Engineer: The target is an iron-only hydrogenase system regulator from Bacillota, possibly a single domain of it. The site spans two helices and the neighbouring strands and loops, and the binder is an antibody Fv, numbered sequentially along each chain.

Target sequence: MNRDICIVGILVDERSCQAPEVQEVLTKHGSRILSRNGIPDPGKERGIITLTMQASDEERISLENDLNGIGGVYTKSFCLAKAIE

Starting design: VH: EVQLVQSGAEVKKPGASVKVSCKASGYTFTRSWMHWVRQAPGQGLEWIGGILPDDGRTKYRQKFQGRVTMTADTSTSTVYMELSSLRSEDTAVYYCARRGSGEDEDDYYHSFDVWGQGTLVTVSS VL: DVQVTQSPSSLSASVGDRVTITCRSSESVTNDFGFNALSWYLHKPGKAPQLLIYEGSNRASGVPDRFSGSGSGTDFTLTISSLQPEDFATYYCMQSFLYPLTFGQGTKVEIK

Modelled complex:
């Protein structure tokens, strides 16, 4: 199973009110998350989360699908590096 | 090539149920949400709900809550939408549509990039 | 629910005309980084809808470059720079930021 290094950006809009559900998703996928960072925005009530993952396409897409099932959550990802086996 | 192929037209009486199928091919079925959208005669498009085939998780528009059930069969790559307690205003063409997946470099996550051909459901006395 | 309203409801145009359709949502569907959960579809009678524009301004694969999308927040525009015979159809916008997902009422583009 090839696991690439990918960046996942997650925006939780102030209208979501679903921050605990987002955290549950991140916990579920925690074995593939190398780092995560939250960036507060003092001018708005929203969450900005950046993940570095080492994950297969299947594992990354599973996380994104979980997040996209939550209202007011926007995700984008891209892979920086190909894993070498 | 990604394709969604739906079951054939149905004619039903008020109070009955209908179950429409949508068979997917050409992509990893369990990796993207599948949605259902309908169009009644002379009307626009109306979202009904969606299902994630991976674990069977659903979201339904409130007006259909309690009347709609979506299921997925991963062995046949097929989703089903069942609508019960049919009324004449449920007469419509029903479409399945894939929410974009992360498998494509173009990231269509917030749109319906592939649609089924539609299934006409007619509810008449 | 986020209400989405298109303008106009219909229009008549000739081949080669520039056509502009607007879509307005009752609340913003744009996040602070400019990502728009707003897409445009083309629908002809007897056919499945076809994705034209995603994320407000990006053309879907295989969509001709005469189609362009613009806008942010609550106001979005679909432009057809030079209308072709195959472009006579009904056009819909859809917001996908908040559930329930909602479509505009549609804009029918007819031959003059």
């Amino acid at each position: 199973m090839n696991r690439d290094i990918c960046i996942v950006g997650i925006l939780v809009d102030e209208r979501s009110c679903q921050a605990p559900e987002v955290q549950e998703v991140l916990t579920k996928h925690g074995s593939r998350i190398l780092s995560r960072n939250g960036i507060p925005d003092p001018g708005k009530e929203r969450g900005i989360i950046t993940l570095t993952m080492q994950a297969s396409d299947e594992e990354r897409i599973s996380l994104e699908n979980d997040l996209n099932g939550i209202g007011g959550v926007y995700t984008k990802s891209f892979c920086l590096a190909k894993a070498i086996e | 090539e990604v394709q969604l192929v739906q079951s054939g037209a149905e004619v039903k009486k008020p109070g009955a149920s209908v179950k429409v199928s949508c068979k997917a091919s050409g992509y990893t079925f369990t990796r993207s949400w599948m949605h259902w959208v309908r169009q009644a005669p002379g009307q626009g498009l109306e979202w009904i709900g969606g299902i994630l085939p991976d674990d069977g998780r659903t979201k339904y528009r409130q007006k259909f809550q309690g009347r709609v059930t979506m299921t997925a069969d991963t062995s046949t790559s097929t989703v089903y939408m069942e609508l019960s307690s049919l009324r004449s205003e449920d007469t419509a063409v029903y479409y399945c549509a894939r929410r974009g997946s992360g498998e494509d470099e173009d990231d269509y996550y917030h749109s319906f990039d592939v649609w089924g051909q539609g299934t006409l459901v007619t509810v008449s006395s | 629910d986020v209400q989405v309203t298109q303008s106009p409801s219909s229009l008549s145009a000739s081949v080669g005309d520039r056509v502009t359709i607007t879509c307005r949502s009752s609340e913003s569907v744009t996040n602070d980084f400019g990502f728009n959960a707003l897409s445009w579809y083309l629908h002809k009678p007897g056919k499945a809808p076809q994705l034209l524009i995603y994320e407000g301004s990006n053309r879907a694969s295989g969509v001709p470059d005469r189609f362009s999308g613009s806008g942010s927040g609550t106001d979005f525009t679909l432009t057809i720079s030079s209308l072709q015979p195959e472009d006579f159809a009904t056009y819909y916008c859809m917001q996908s930021f908040l559930y329930p997902l909602t479509f505009g009422q549609g804009t029918k583009v007819e031959i003059k």

Analyst: All structures and outcomes here come from computation, not measurement. Initially, the heavy chain mostly faces the target helix running through Glu58 and Asn68, while the light chain covers strands and loops around target Leu11, Arg15 and Tyr74. Each variant is compared with the reference, the best design so far.

Engineer: What does light L98I do in CDR-L3?

Analyst: It is predicted to be harmful. Light Leu98 only grazes target Gly71 and Gly72, yet with isoleucine the model cannot place the antibody reliably. Such faint contacts don't explain the loss.

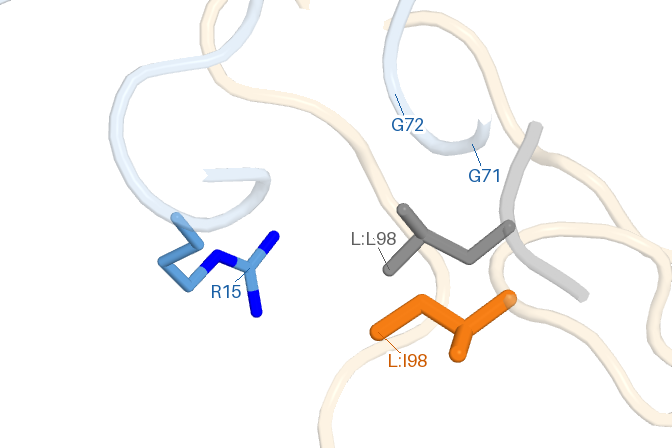
Light L98I near target Arg15, Gly71 and Gly72, with the old side chain gray, the new one orange and target residues blue. The close-ups each come from a single predicted structure, whose polar contacts are dashed; only those that persist from model to model count as bonds in the text.

Engineer: And heavy R99G, in CDR-H3?

Analyst: It comes out level in the prediction. The arginine rests against target Asn68 and hydrogen-bonds to its backbone. Glycine makes no lasting contact, so those interactions appear dispensable. A tie leaves the reference unchanged.

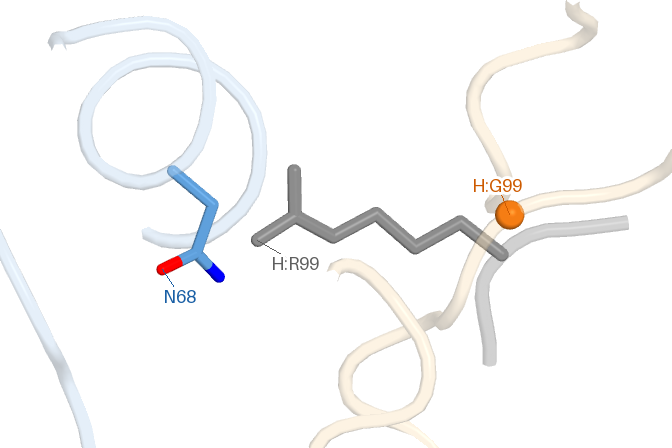
Heavy R99G beside target Asn68.

Engineer: What about light F35Y, in CDR-L1?

Analyst: This mutation is predicted to be harmless, with no gain. Phenylalanine lies against target Tyr74, and tyrosine keeps that contact while also reaching target Leu11. The patch seems to accept either aromatic ring.

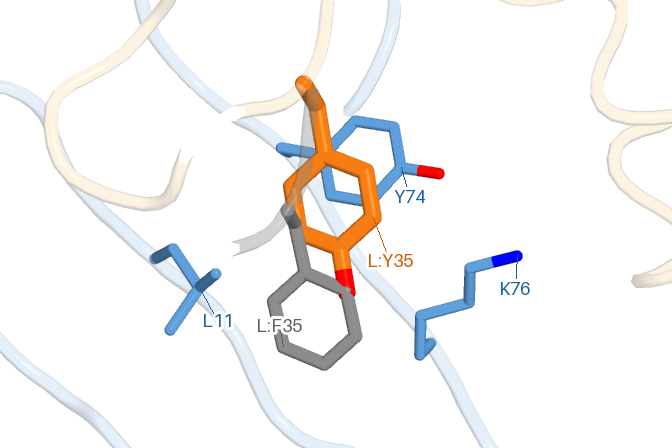
Light F35Y with target Leu11, Tyr74 and Lys76.

Engineer: How does heavy W33A fare in CDR-H1?

Analyst: It is about as likely to bind, by the model. Tryptophan touches target Gly69 and hydrogen-bonds to the backbone of target Asn65, which alanine hardly reaches. Heavy Arg99 also loses its bond to target Asn68. Neighbours may compensate, since heavy Tyr109 now meets Asn65 and heavy His110 bonds to Asn68.

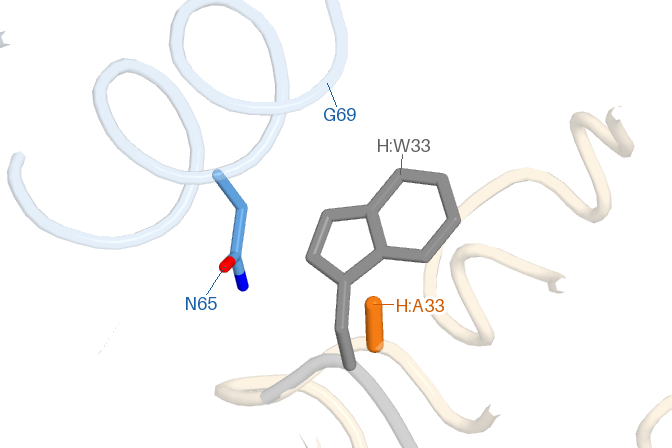
Heavy W33A with target Asn65 and Gly69.

Engineer: And heavy G102N, in CDR-H3?

Analyst: The prediction is essentially unchanged. Glycine just brushes target Ile61, and asparagine finds no stable partner for its amide.

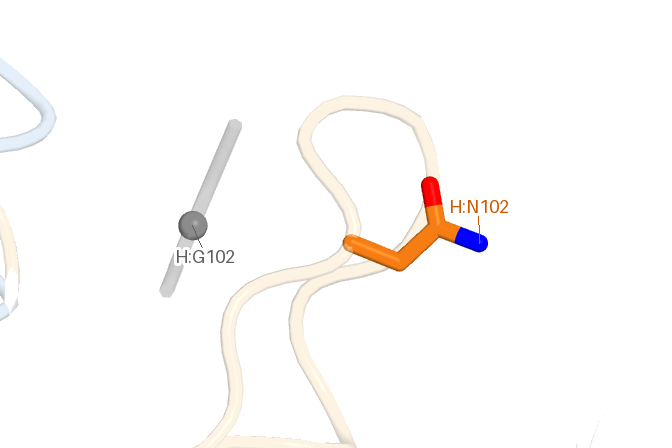
Heavy G102N, with the old binder overlaid on the new pose and no target residue near enough to draw.

Engineer: What happens with light L98S?

Analyst: It comes out behind in the prediction. Leucine's marginal contact with target Gly71 and Gly72 gives way to an uncertain pose. Since both a small polar residue and a beta-branched hydrophobic one do worse, leucine's particular shape may support CDR-L3.

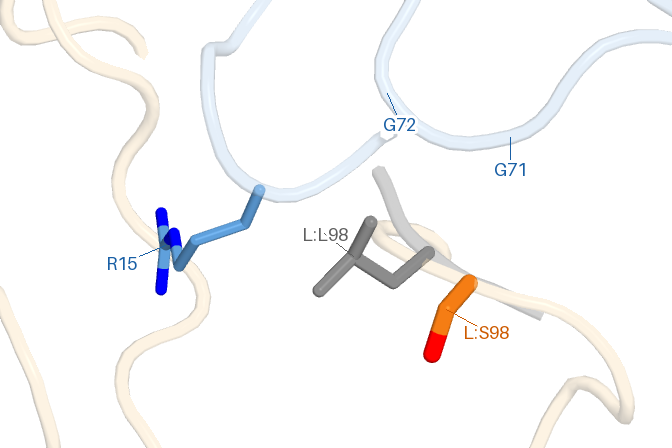
Light L98S near target Arg15, Gly71 and Gly72.

Engineer: What about heavy H110V, in CDR-H3?

Analyst: That variant is far less likely to bind, by the model. Histidine sits against target Tyr74, whereas valine yields no dependable pose. A short, branched side chain may be unable to fill the ring's place.

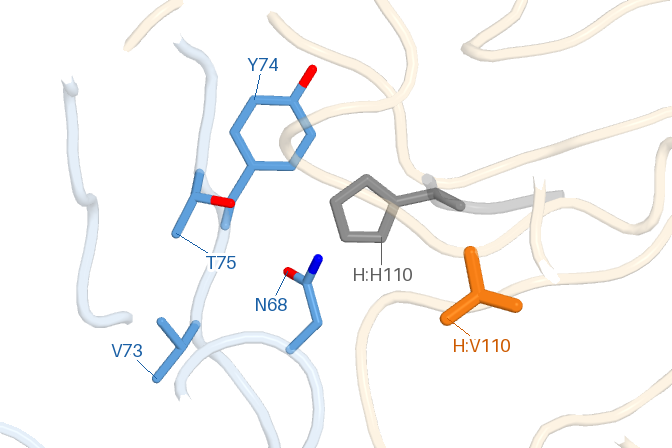
Heavy H110V overlaid on the earlier pose, with target Asn68, Val73, Tyr74 and Thr75.

Engineer: And light E27G, in CDR-L1?

Analyst: It is predicted to be harmless. Glycine gives up the salt bridge to target Arg15, and light Phe97 stops packing against target Gly72, while heavy Arg31 picks up target Ser62. The bridge may be worth little, as is common where water competes for the charges. The starting design remains the reference.

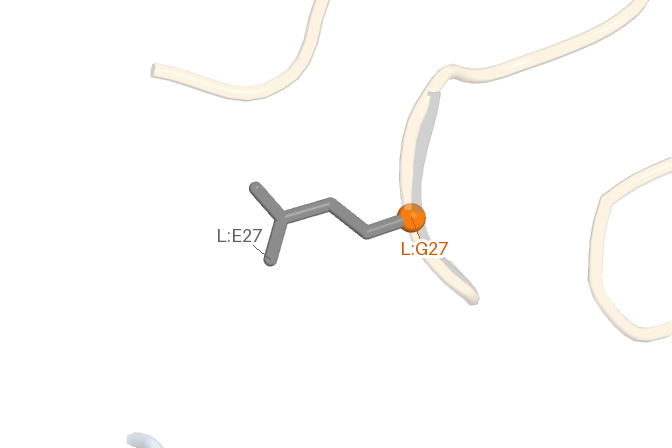
Light E27G, with the old binder overlaid on the new pose and no target residue near enough to draw.

Engineer: How does heavy D107E do in CDR-H3?

Analyst: It comes out ahead in the prediction and becomes the reference. Aspartate forms a salt bridge with target Lys76, but the longer glutamate holds no consistent contact here. Heavy His110 gains a hydrogen bond to target Asn68, heavy Trp33 loses its bond to target Asn65, and light Phe97 loses its packing against target Gly72. These changes don't clearly explain the gain.

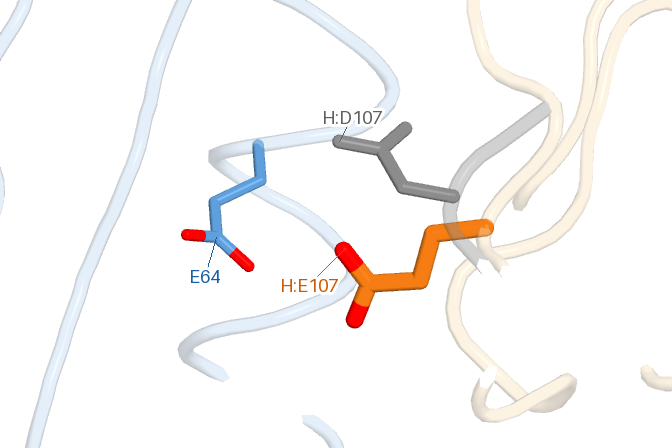
Heavy D107E near target Glu64, with the old binder overlaid on the new pose.

Engineer: What does light A37M do in CDR-L1?

Analyst: It is predicted to be helpful, and joins heavy D107E in the reference. Alanine has no regular target contact, while methionine reaches target Tyr74. Its long, flexible, nonpolar side chain plausibly fills space beside that ring. Heavy Ser101 also gains a hydrogen bond to target Asn65, and light Asp32 gains contact with target Asp13 and a backbone hydrogen bond to target Arg46.

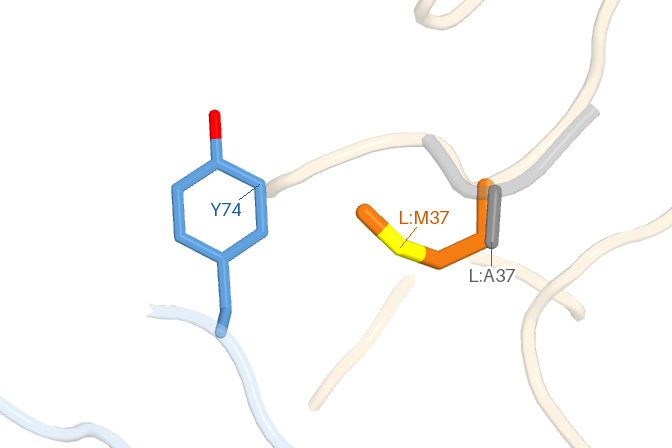
Light A37M beside target Tyr74.

Engineer: And heavy H110M?

Analyst: By the model, it is less likely to bind. In this reference, histidine hydrogen-bonds to target Asn68 and nestles against both it and target Tyr74. Methionine merely skims Asn68. Other contacts rearrange: heavy Asp54 and Lys59 gain hydrogen bonds, but salt bridges to target Glu58 and Lys28 disappear. The spot seems to prefer a polar ring.

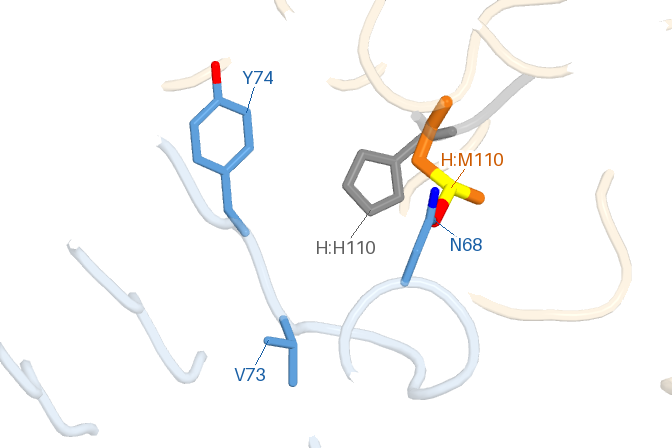
Heavy H110M with target Asn68, Val73 and Tyr74.

Engineer: What about light F97R, in CDR-L3?

Analyst: It falls behind in the prediction. Phenylalanine lies across target Asp13, Arg15 and Gly72, with a backbone-to-backbone hydrogen bond to Gly72. Arginine keeps Arg15 and adds a salt bridge to Asp13 and a backbone bond to target Ser16, but loses Gly72. Light Ser28 and Thr30 also lose their backbone bonds to Arg15. The new charge pair apparently cannot repay the disturbed fit.

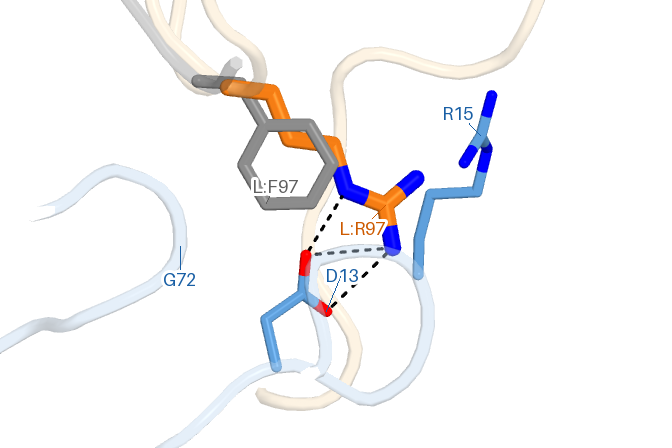
Light F97R with target Asp13, Arg15 and Gly72.

Engineer: How does light F35P fare?

Analyst: It is predicted to be harmful. Phenylalanine now touches target Leu11 and Tyr74, and proline retains only Tyr74. Despite new light-chain contacts elsewhere, the heavy chain loses hydrogen bonds to target Asn65 and Asn68, plus a salt bridge that heavy Glu107 makes with target Lys76 in this reference. Given the earlier tolerance of tyrosine, the missing aromatic ring or proline's constrained backbone may be responsible.

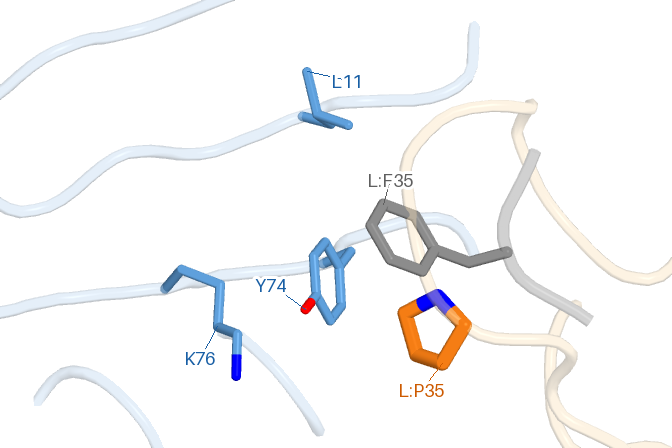
Light F35P with target Leu11, Tyr74 and Lys76.

Engineer: And heavy R31V, in CDR-H1?

Analyst: This variant is more likely to bind, by the model, and becomes the reference. Arginine forms a salt bridge with target Glu58. Valine trades that for packing against target Ser62 and keeps the backbone hydrogen bond to target Asn65. A compact side chain may fit this helix face better, with less flexibility to lose on binding.

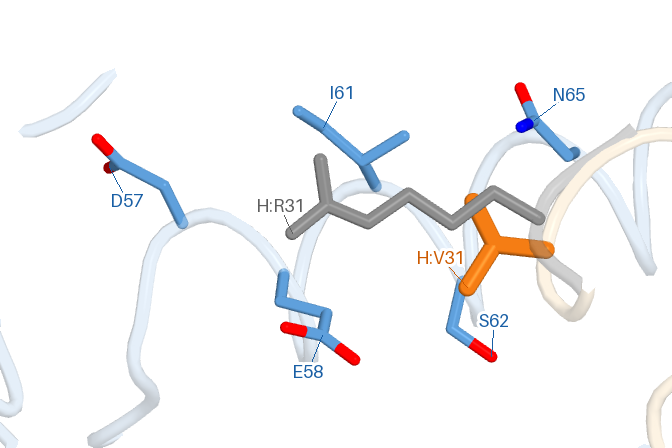
Heavy R31V with target Asp57, Glu58, Ile61, Ser62 and Asn65.

Engineer: What does heavy H110M do on this reference?

Analyst: It again comes out behind in the prediction. Methionine now preserves the packing against target Asn68 and Tyr74, but lacks histidine's hydrogen bond to Asn68. That suggests packing alone is insufficient, though light Asp32 also loses its packing against target Glu14.

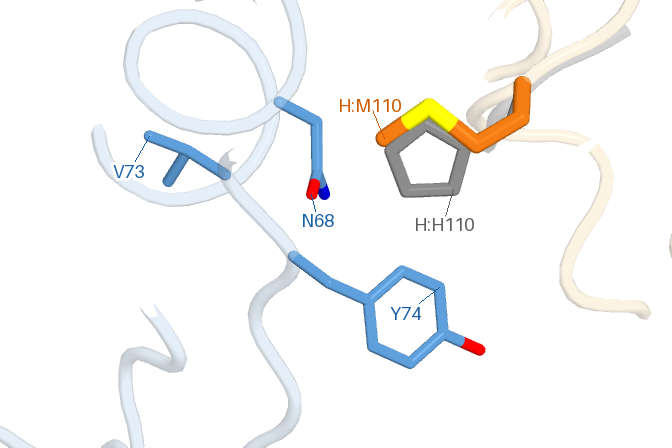
Heavy H110M beside target Asn68, Val73 and Tyr74.

Engineer: And heavy H110V on the same reference?

Analyst: It is predicted to be very harmful. Valine still touches target Asn68, but loses the hydrogen bond and the contact with target Tyr74. The pose shifts, breaking the heavy Ser101 bond to target Asn65, the heavy Glu107 bridge to target Lys76 and heavy Tyr109's packing against Asn68. Histidine may help position the whole loop.

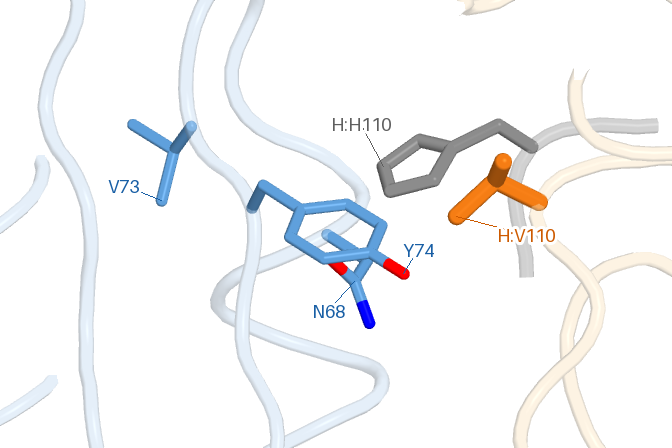
Heavy H110V beside target Asn68, Val73 and Tyr74.

Engineer: Which design is best overall?

Analyst: Heavy R31V+D107E with light A37M comes out far ahead of the start in the prediction, and its interface is modelled with confidence.

Final design: VH: EVQLVQSGAEVKKPGASVKVSCKASGYTFTVSWMHWVRQAPGQGLEWIGGILPDDGRTKYRQKFQGRVTMTADTSTSTVYMELSSLRSEDTAVYYCARRGSGEDEDEYYHSFDVWGQGTLVTVSS VL: DVQVTQSPSSLSASVGDRVTITCRSSESVTNDFGFNMLSWYLHKPGKAPQLLIYEGSNRASGVPDRFSGSGSGTDFTLTISSLQPEDFATYYCMQSFLYPLTFGQGTKVEIK

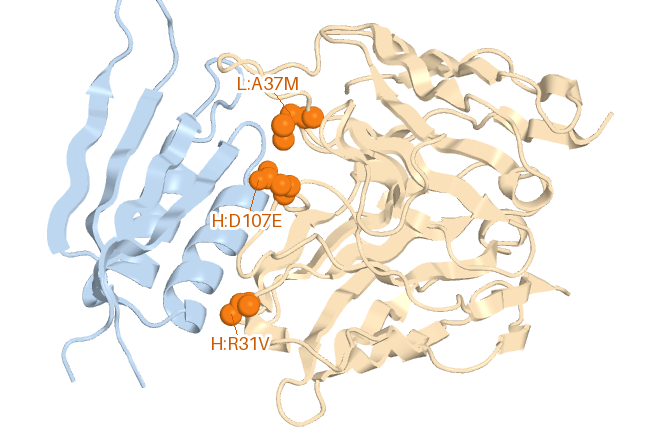
The whole final complex, with the target pale blue, the binder pale orange and side chains that differ from the start as orange spheres.

Engineer: So what does this target want from a binder?

Analyst: The predictions favor close packing around target Tyr74: histidine at heavy 110, which also bonds to target Asn68, an aromatic ring at light 35, and methionine at light 37. They favor phenylalanine at light 97 against the target's loops, leucine at light 98, compact valine at heavy 31 against the helix, and glutamate over aspartate at heavy 107.

Heavy Trp33, heavy Arg99 and light Glu27 each appear individually replaceable in the starting design. The changes to avoid, by the model, are methionine and especially valine at heavy 110, proline at light 35, isoleucine or serine at light 98, and arginine at light 97. On this surface, fit seems to count for more than an extra salt bridge.